Today's target is the HTH tetR-type domain-containing protein.

Target sequence: MSEYVKQAPEASKAPETGGAGPRRVPLTPGARRALEAAGRLFYERGIHAVGVDLIAAEAGVTKKTLYDRFGSKDQIVVEYLADRDERWRAFLADRLERVRAPRSRILAVFDASRDWAERSLPRGCSMINAHAEITDPAHPAYAVITGQKAWMLALFTDLARALAPRRAKSLGRSLMLLHEGGLVAYGMGIFPDAIDHARRDAQALLKAAVRSDG

And here is the binder we start from, a 65-residue minibinder: MTPQEELTAAFNRALREAAQRGASAEEAERIVRRYEREFKERFPDEILAQKLLSARGRNYLAQYR

Backbone model:
């Protein structure tokens, strides 16, 4: 059964984002193989360019098997993005568990994002890329995309509150903008240290915010 | 990570580190060509991935013109 709906990661303390997430499909071993094939194809080629026929061929299953397991291509997209979100949150939580100082925890998000991007996101953030393709907000994956970004904003806001409580909202938004801008620039490949650059800007911003918060 | 993902991550790290130390255009080109060659040699059937790695390299190198 789907695990996307809030398994509260107490370490982040991020507010719940949205209500229940979109419906999720149980991942049998065959469904897992199909999802892995779909995920590679969706990420590398784009969602619109990848039909159910191609996924079936890559996964070594029939189209009927895919429809029986997932119901639709839209649902495969939901599972793809939700799986990447779950993996990202686990990766981040593991990194934040090791860091206690509020400033260091904020900067660790940027470090985690750089490490994650280098390993997993050679074409940039999968959520940003999917958002550009999914123009219909009724598409069930839309909520996965916006929910993930809302979760990140809430996380930055909560981390900022521990550092500069009177500036938490504005600082959280600024950190989110730096982080997302870094991911966009990284994904385009126009300057490969973009996330570390955003981290340096975040450091300067945190320093100024602490002085101002008094 | 798969061996393909490991090589991609190594490429991305090499580009980031080169940018941070202010690498010359010649060094940047050498890094890109090295990884393009290694990726094609080790993963000859991954045509789209090869093209994406090359596109990333070209976008980075465009900063030197």
């Amino acid at each position: 059964m789907s695990e996307y709906v809030k398994q509260a990661p107490e370490a982040s303390k991020a507010p719940e984002t949205g209500g229940a997430g979109p419906r999720r499909v149980p991942l049998t071993p065959g469904a897992r193989r199909a999802l892995e094939a779909a995920g590679r194809l969706f990420y590398e080629r784009g969602i619109h360019a990848v039909g159910v026929d191609l996924i079936a061929a890559e996964a070594g299953v029939t189209k009927k098997t895919l429809y029986d397991r997932f119901g639709s291509k839209d649902q495969i997209v939901v599972e793809y993005l939700a799986d990447r979100d779950e993996r990202w949150r686990a990766f981040l939580a593991d990194r934040l568990e090791r860091v206690r100082a509020p400033r260091s925890r904020i900067l660790a998000v940027f470090d985690a994002s750089r490490d994650w991007a280098e390993r997993s996101l050679p074409r940039g953030c999968s959520m940003i890329n999917a958002h550009a393709e999914i123009t219909d907000p009724a598409h069930p994956a839309y909520a996965v995309i916006t929910g993930q970004k809302a979760w990140m904003l809430a996380l930055f806001t909560d981390l900022a509150r521990a550092l500069a409580p009177r500036r938490a909202k504005s600082l959280g938004r600024s950190l989110m903008l730096l982080h997302e801008g870094g991911l966009v620039a990284y994904g385009m490949g126009i300057f490969p240290d973009a996330i570390d650059h955003a981290r340096r800007d975040a450091q300067a911003l945190l320093k100024a915010a602490v002085r101002s918060d008094g | 990570m798969t061996p393909q993902e490991e090589l991609t991550a190594a490429f991305n790290r090499a580009l980031r580190e080169a940018a941070q130390r202010g690498a010359s255009a010649e060094e940047a080109e050498r890094i890109v060509r090295r990884y393009e060659r290694e990726f094609k040699e080790r993963f000859p059937d991954e045509i789209l991935a090869q093209k994406l790695l090359s596109a990333r390299g070209r976008n980075y190198l465009a900063q030197y013109r």

Everything I say about structure or binding here is computed, not measured.

The first design carries p.Arg56Leu, on the binder's helix 3. If this substitution is applied to the binder, predicted binding will go down, and by a lot. In the starting model, Arg56 hydrogen-bonds to the backbone of target Pro122 and Tyr186 and lies against Tyr186 and Gly189. With leucine, the model no longer settles on a docked arrangement. Leucine has no polar group to offer that backbone, which probably matters. The starting design remains the incumbent.

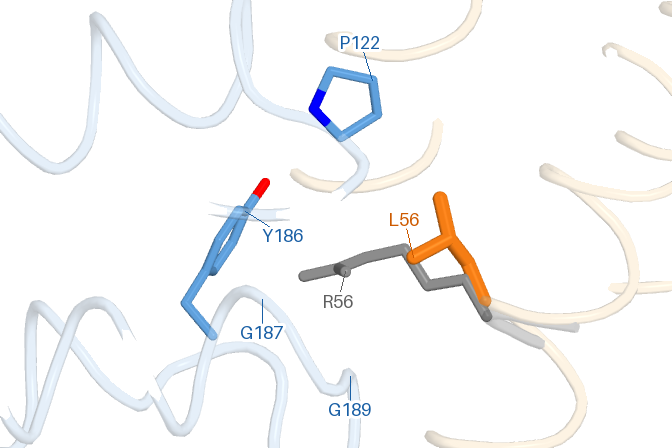
Close-up of p.Arg56Leu laid onto the earlier design's pose, with the old side chain in gray, the new one in orange and target residues Pro122, Tyr186, Gly187 and Gly189 in blue. These views use one predicted model apiece and draw its polar contacts as dashes; only those that persist from model to model count as bonds in the text.

Next, p.Leu15Tyr + p.Ala19Pro + p.Leu52Ile. Together these substitutions appear strongly detrimental to predicted binding. On helix 1, Leu15 touches target Pro192, and Ala19 touches Pro192 and Asp193; on helix 3, Leu52 touches Arg123. None of these contacts can be traced reliably afterwards. Proline tends to disrupt helices, so p.Ala19Pro is a natural suspect, but the three arrive together and no variant separates them. The incumbent stays.

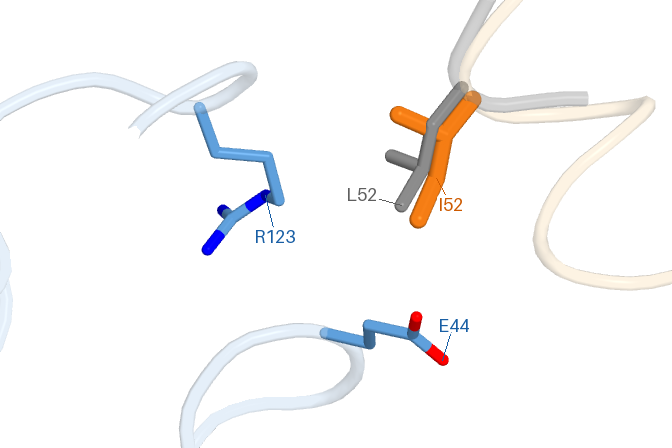
Close-up of p.Leu52Ile laid onto the earlier design's pose, with target residues Glu44 and Arg123.

Now p.Asn59Ile, on helix 3. This variant is annotated, computationally, as roughly affinity-preserving. Asn59 hydrogen-bonds to the backbone of target Met188 and rests on Gly189. Isoleucine gives up that bond and leans on Ile190 instead, so a greasy contact may be compensating for a polar one. Elsewhere, Ala9 picks up target Arg119 while Ala19 lets go of Asp193. The incumbent is unchanged.

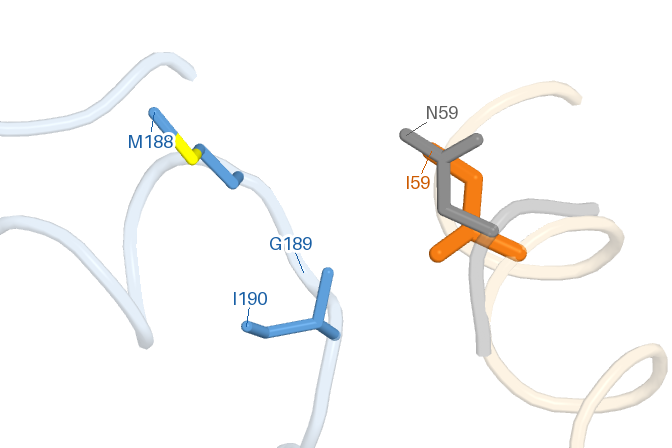
Close-up of p.Asn59Ile, with target residues Met188, Gly189 and Ile190.

The following design has p.Gln63Arg, near the end of helix 3. If it is applied to the binder, binding is predicted to stay about flat. Gln63 hydrogen-bonds to the backbone of target Ile190; arginine only grazes Ile190 and Pro192. Ala9 again gains Arg119. The lost hydrogen bond seems to be worth little here, and the incumbent holds its place.

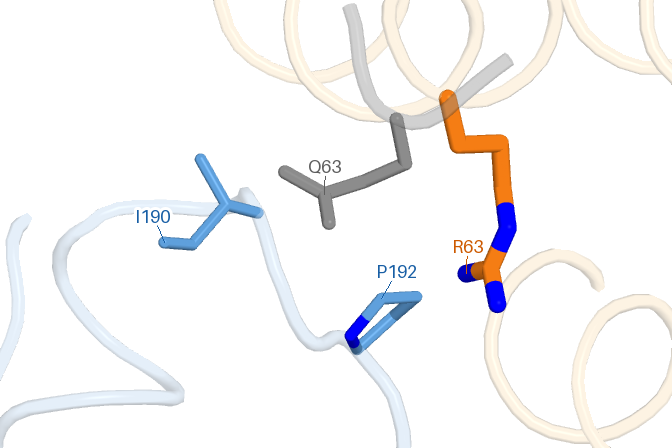
Close-up of p.Gln63Arg, with target residues Ile190 and Pro192.

We move to helix 1 and p.Arg16Asn. This substitution appears severely detrimental to binding in the predictions. Arg16 sits among target charges: it forms salt bridges with Glu118 and Asp196 and touches Asp193, although Arg114, a like charge, is also close. With asparagine, the docking becomes uncertain. Asparagine is polar but uncharged, so it cannot replace those salt bridges, the likeliest reason for the drop. The incumbent stays.

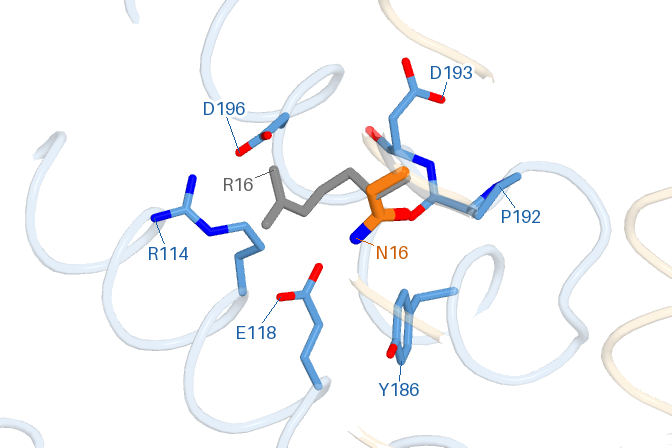
Close-up of p.Arg16Asn laid onto the earlier design's pose, with target residues Arg114, Glu118, Tyr186, Pro192, Asp193 and Asp196.

At the same position, p.Arg16Met. The variant is annotated as strongly affinity-lowering, again by prediction. The starting contacts are those I just described, and once more no dependable pose replaces them. Methionine is long, but it has no charge to set against Glu118 and Asp196, and that is probably what counts. We keep the incumbent.

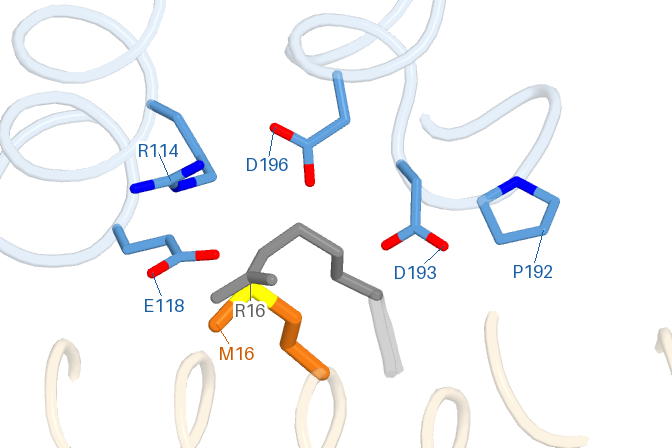
Close-up of p.Arg16Met, with target residues Arg114, Glu118, Pro192, Asp193 and Asp196.

Then p.Gln4Glu, early in helix 1. If this goes into the binder, predicted binding will stay essentially flat. Gln4 has no lasting contact with the target. Glutamate comes near target Glu44, a like charge, and Ala19 loses its touch on Asp193. Neither change looks helpful, yet the computed cost is negligible, perhaps because this is a marginal spot. The incumbent carries on.

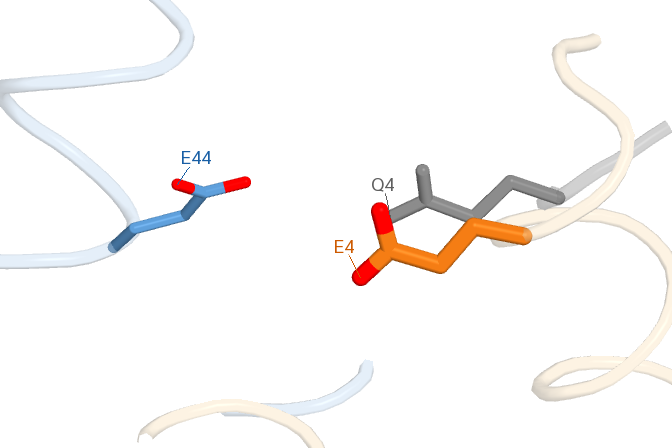
Close-up of p.Gln4Glu, with target residue Glu44.

On helix 3, p.Leu48Glu. This substitution appears beneficial to predicted binding. Leu48 lies against target Glu44, and glutamate hardly contacts it. The contacts don't account for the gain: an acid beside an acid should not help, and the new touch between Ala9 and Arg119 also turned up in two designs that stayed flat. Even so, p.Leu48Glu is carried forward, and this design is the new incumbent.

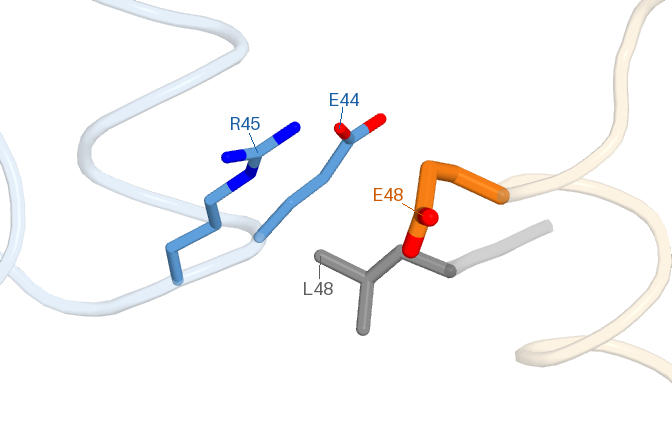
Close-up of p.Leu48Glu, with target residues Glu44 and Arg45.

Back to position 16, with p.Arg16Tyr. This variant is annotated, in the modelling, as strongly affinity-lowering. Arg16 still bridges target Glu118 and Asp196 in the new incumbent, and with tyrosine the model again loses a trustworthy pose. Tyrosine brings size and an aromatic ring but no positive charge, so the charge explanation still fits. The incumbent is retained.

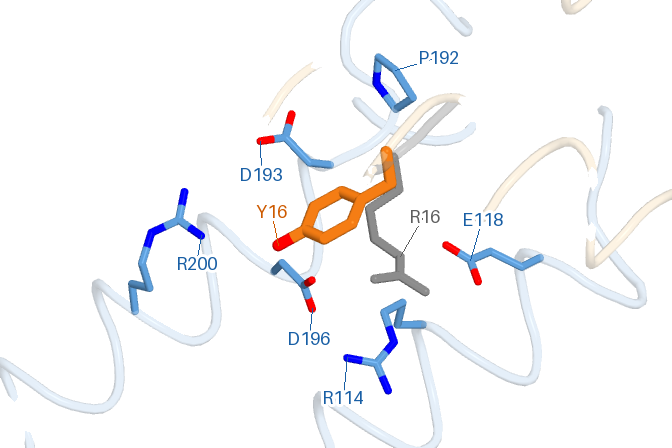
Close-up of p.Arg16Tyr laid onto the earlier design's pose, with target residues Arg114, Glu118, Pro192, Asp193, Asp196 and Arg200.

At the binder's first residue, p.Met1Ala. If it is applied to the binder, binding is expected to stay about flat. Met1, in a loop, lies against target Arg119, and the much smaller alanine only brushes it. That contact therefore seems to contribute little. No change of incumbent.

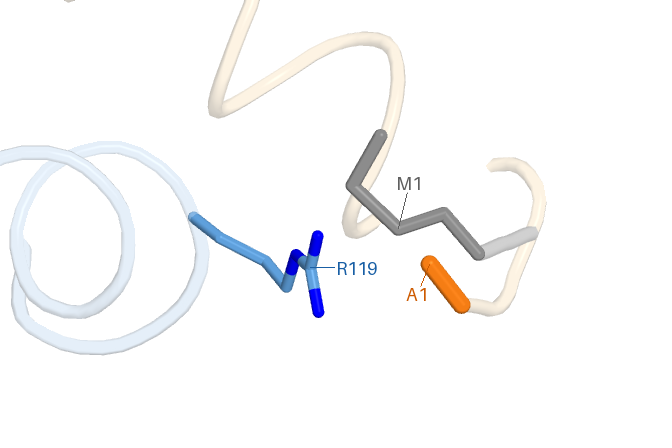
Close-up of p.Met1Ala, with target residue Arg119.

A triple now: p.Met1Asp + p.Ala19Asn + p.Gln20Lys. Together the substitutions appear detrimental to predicted binding. On paper the contacts improve. Asp1 forms a salt bridge with target Arg119, Asn19 hydrogen-bonds to Asp193, and Lys20 replaces a hydrogen bond to Asp196 with a salt bridge. On the other side of the ledger, binder Glu46 now sits near Glu44, a like charge. That seems a thin explanation, and the three can't be told apart. The incumbent remains.

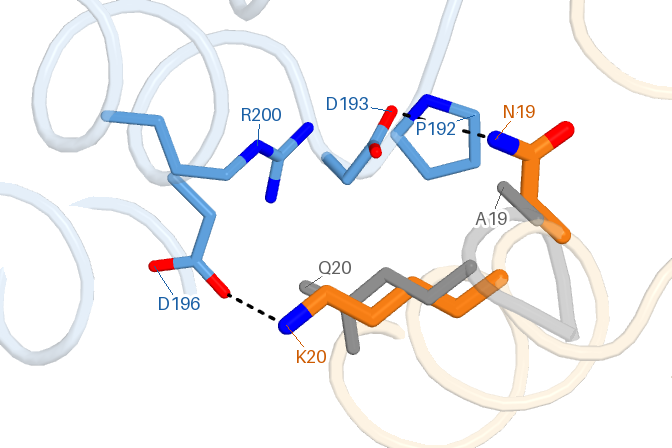
Close-up of p.Gln20Lys and p.Ala19Asn, with target residues Pro192, Asp193, Asp196 and Arg200.

Position 59 returns with p.Asn59Arg. The variant is annotated as affinity-enhancing, as a prediction. Arg59 keeps the contact with target Gly189, while the hydrogen bond to the Met188 backbone is not seen in this model. The gains are on helix 1: Thr8 reaches Ser120 and Leu121, and Asn12 hydrogen-bonds to the backbone of Ser120. Those may explain the improvement, though how residue 59 would bring them about is unclear. The substitution is kept, and we have a new incumbent.

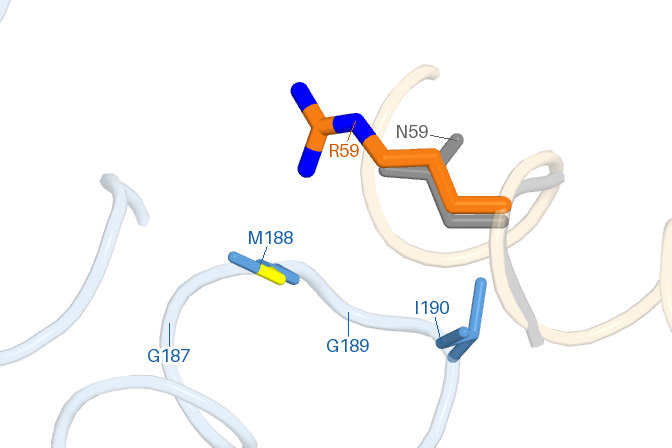
Close-up of p.Asn59Arg, with target residues Gly187, Met188, Gly189 and Ile190.

On helix 1, p.Ala19Met. If this is applied to the binder, predicted binding will stay roughly flat. Ala19 touches only target Pro192; the longer methionine covers Phe191, Pro192 and Asp193. Arg16 also touches Asp196, Gln20 hydrogen-bonds to Asp193, and Arg56 meets Gly189. So there is more contact but no clear predicted benefit, and the incumbent stays without it.

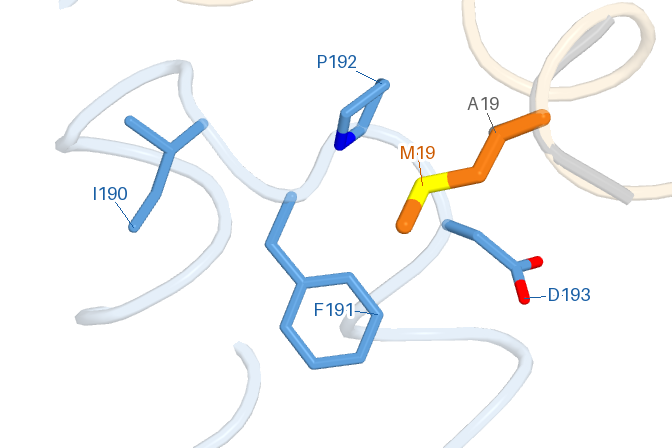
Close-up of p.Ala19Met, with target residues Ile190, Phe191, Pro192 and Asp193.

Another at position 16: p.Arg16Gln. It appears severely detrimental to binding, by computation. The salt bridges to target Glu118 and Asp196 are at stake again, and no convincing pose survives. Glutamine is polar and fairly long, yet neutral, which again points to charge. The incumbent is untouched.

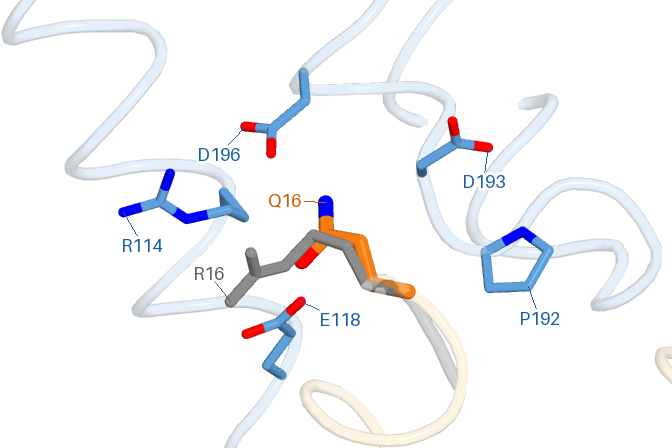
Close-up of p.Arg16Gln laid onto the earlier design's pose, with target residues Arg114, Glu118, Pro192, Asp193 and Asp196.

Next, p.Met1Glu + p.Thr8His + p.Arg13Lys. The combination is annotated as affinity-lowering in the predictions. Glu1 gains a salt bridge with target Arg119, and Lys13 grazes Glu118 much as Arg13 did. But His8 gives up Arg119, Ser120 and Leu121 for faint touches on Glu118 and Pro122, and Asn12 loses its bond to the Ser120 backbone. The bulkier histidine may fit poorly, though nothing isolates it. The incumbent stands.

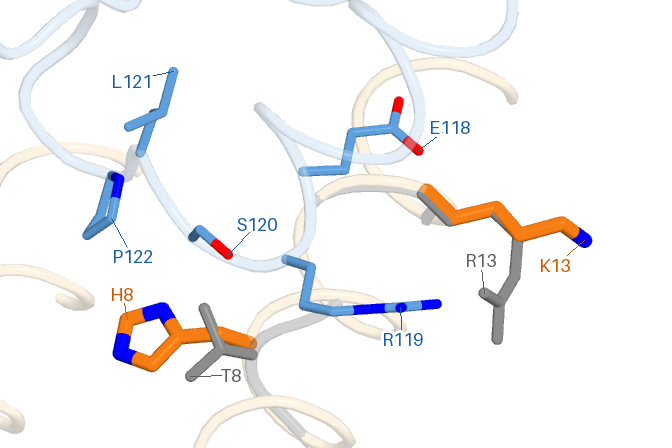
Close-up of p.Thr8His and p.Arg13Lys, with target residues Glu118, Arg119, Ser120, Leu121 and Pro122.

Now p.Thr8Ala + p.Ala19Met + p.Ala25Leu. If all three are applied to the binder, predicted binding will go up. Ala8 keeps target Ser120 and Leu121 but drops Arg119. Met19 spreads over Phe191, Pro192 and Asp193, as it did alone, when the result was flat. Leu25, on helix 2, has no steady target contact before or after. The contacts don't show where the gain comes from, so credit belongs to the set. All three go forward in a new incumbent.

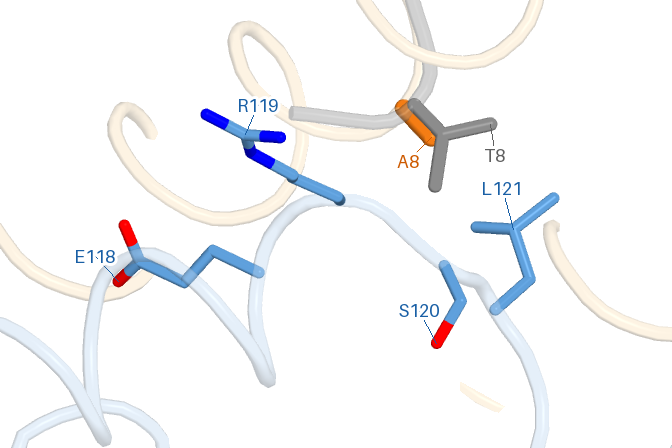
Close-up of p.Thr8Ala, with target residues Glu118, Arg119, Ser120 and Leu121.

And p.Arg59Gln, on helix 3. This substitution appears strongly detrimental to predicted binding. Arg59 in the incumbent hydrogen-bonds to the backbone of target Met188 and rests on Gly189; glutamine keeps only the Gly189 contact. Losing the bond can't be the whole story, since isoleucine lost it earlier at little cost, in a different background. The contacts leave this one unexplained, and the incumbent stays.

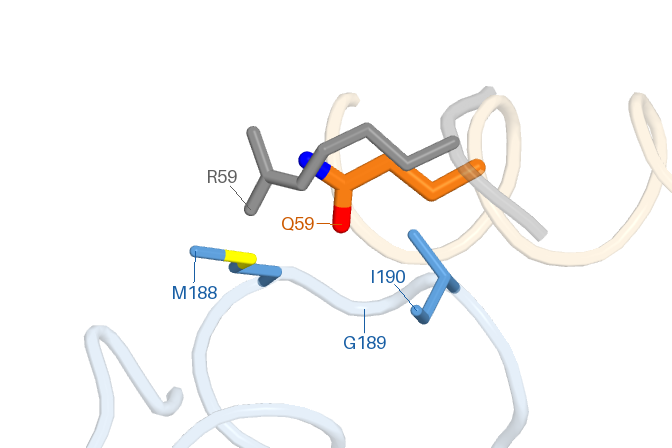
Close-up of p.Arg59Gln, with target residues Met188, Gly189 and Ile190.

That leaves the incumbent as the overall best, with p.Thr8Ala, p.Ala19Met, p.Ala25Leu, p.Leu48Glu and p.Asn59Arg. It is predicted to bind far better than the starting design, and its modelled interface is confident.

Final sequence: MTPQEELAAAFNRALREAMQRGASLEEAERIVRRYEREFKERFPDEIEAQKLLSARGRRYLAQYR

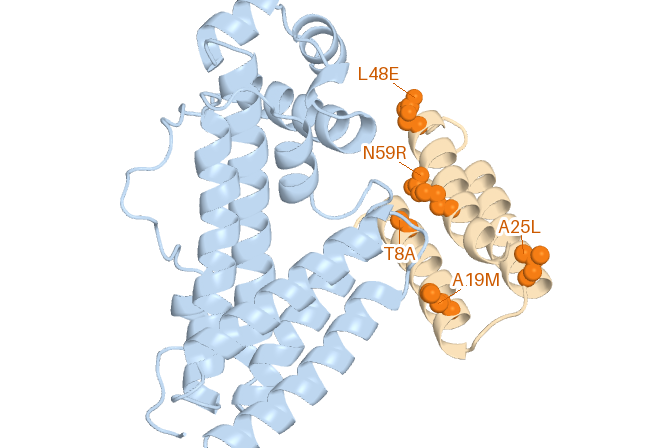
The whole final complex, with the target in pale blue, the binder in pale orange and the side chains that differ from the start as orange spheres.

So what does this target want from a binder? The predictions favor arginine at position 16 above all, facing target Glu118 and Asp196. Four uncharged replacements, small or large, polar or greasy, all fare far worse. Lysine there is untested. They also favor arginine at 56, against the Tyr186 region, though leucine is the only alternative tried.

At 59, arginine is preferred next to Met188 and Gly189. Asparagine and isoleucine score alike in the starting background, and glutamine does badly in the latest one, for reasons the contacts don't settle. At 19, beside Pro192, methionine is tolerated alone and belongs to a winning set; proline and asparagine appear only in losing sets, so doubt remains about each. Small alanine at 8, near Ser120 and Leu121, comes with a gain, and histidine with a loss, again in company.

Glutamate at 48 is favored over leucine despite target Glu44 nearby. Positions 4 and 63 look forgiving for the single changes tried, as does trimming residue 1 to alanine. Acids at 1 do form salt bridges with Arg119, but only within designs that lose.

The thing to avoid, then, is giving up the charge at 16, and also counting contacts as if each were a gain: several designs here add them and are predicted to bind no better, or worse.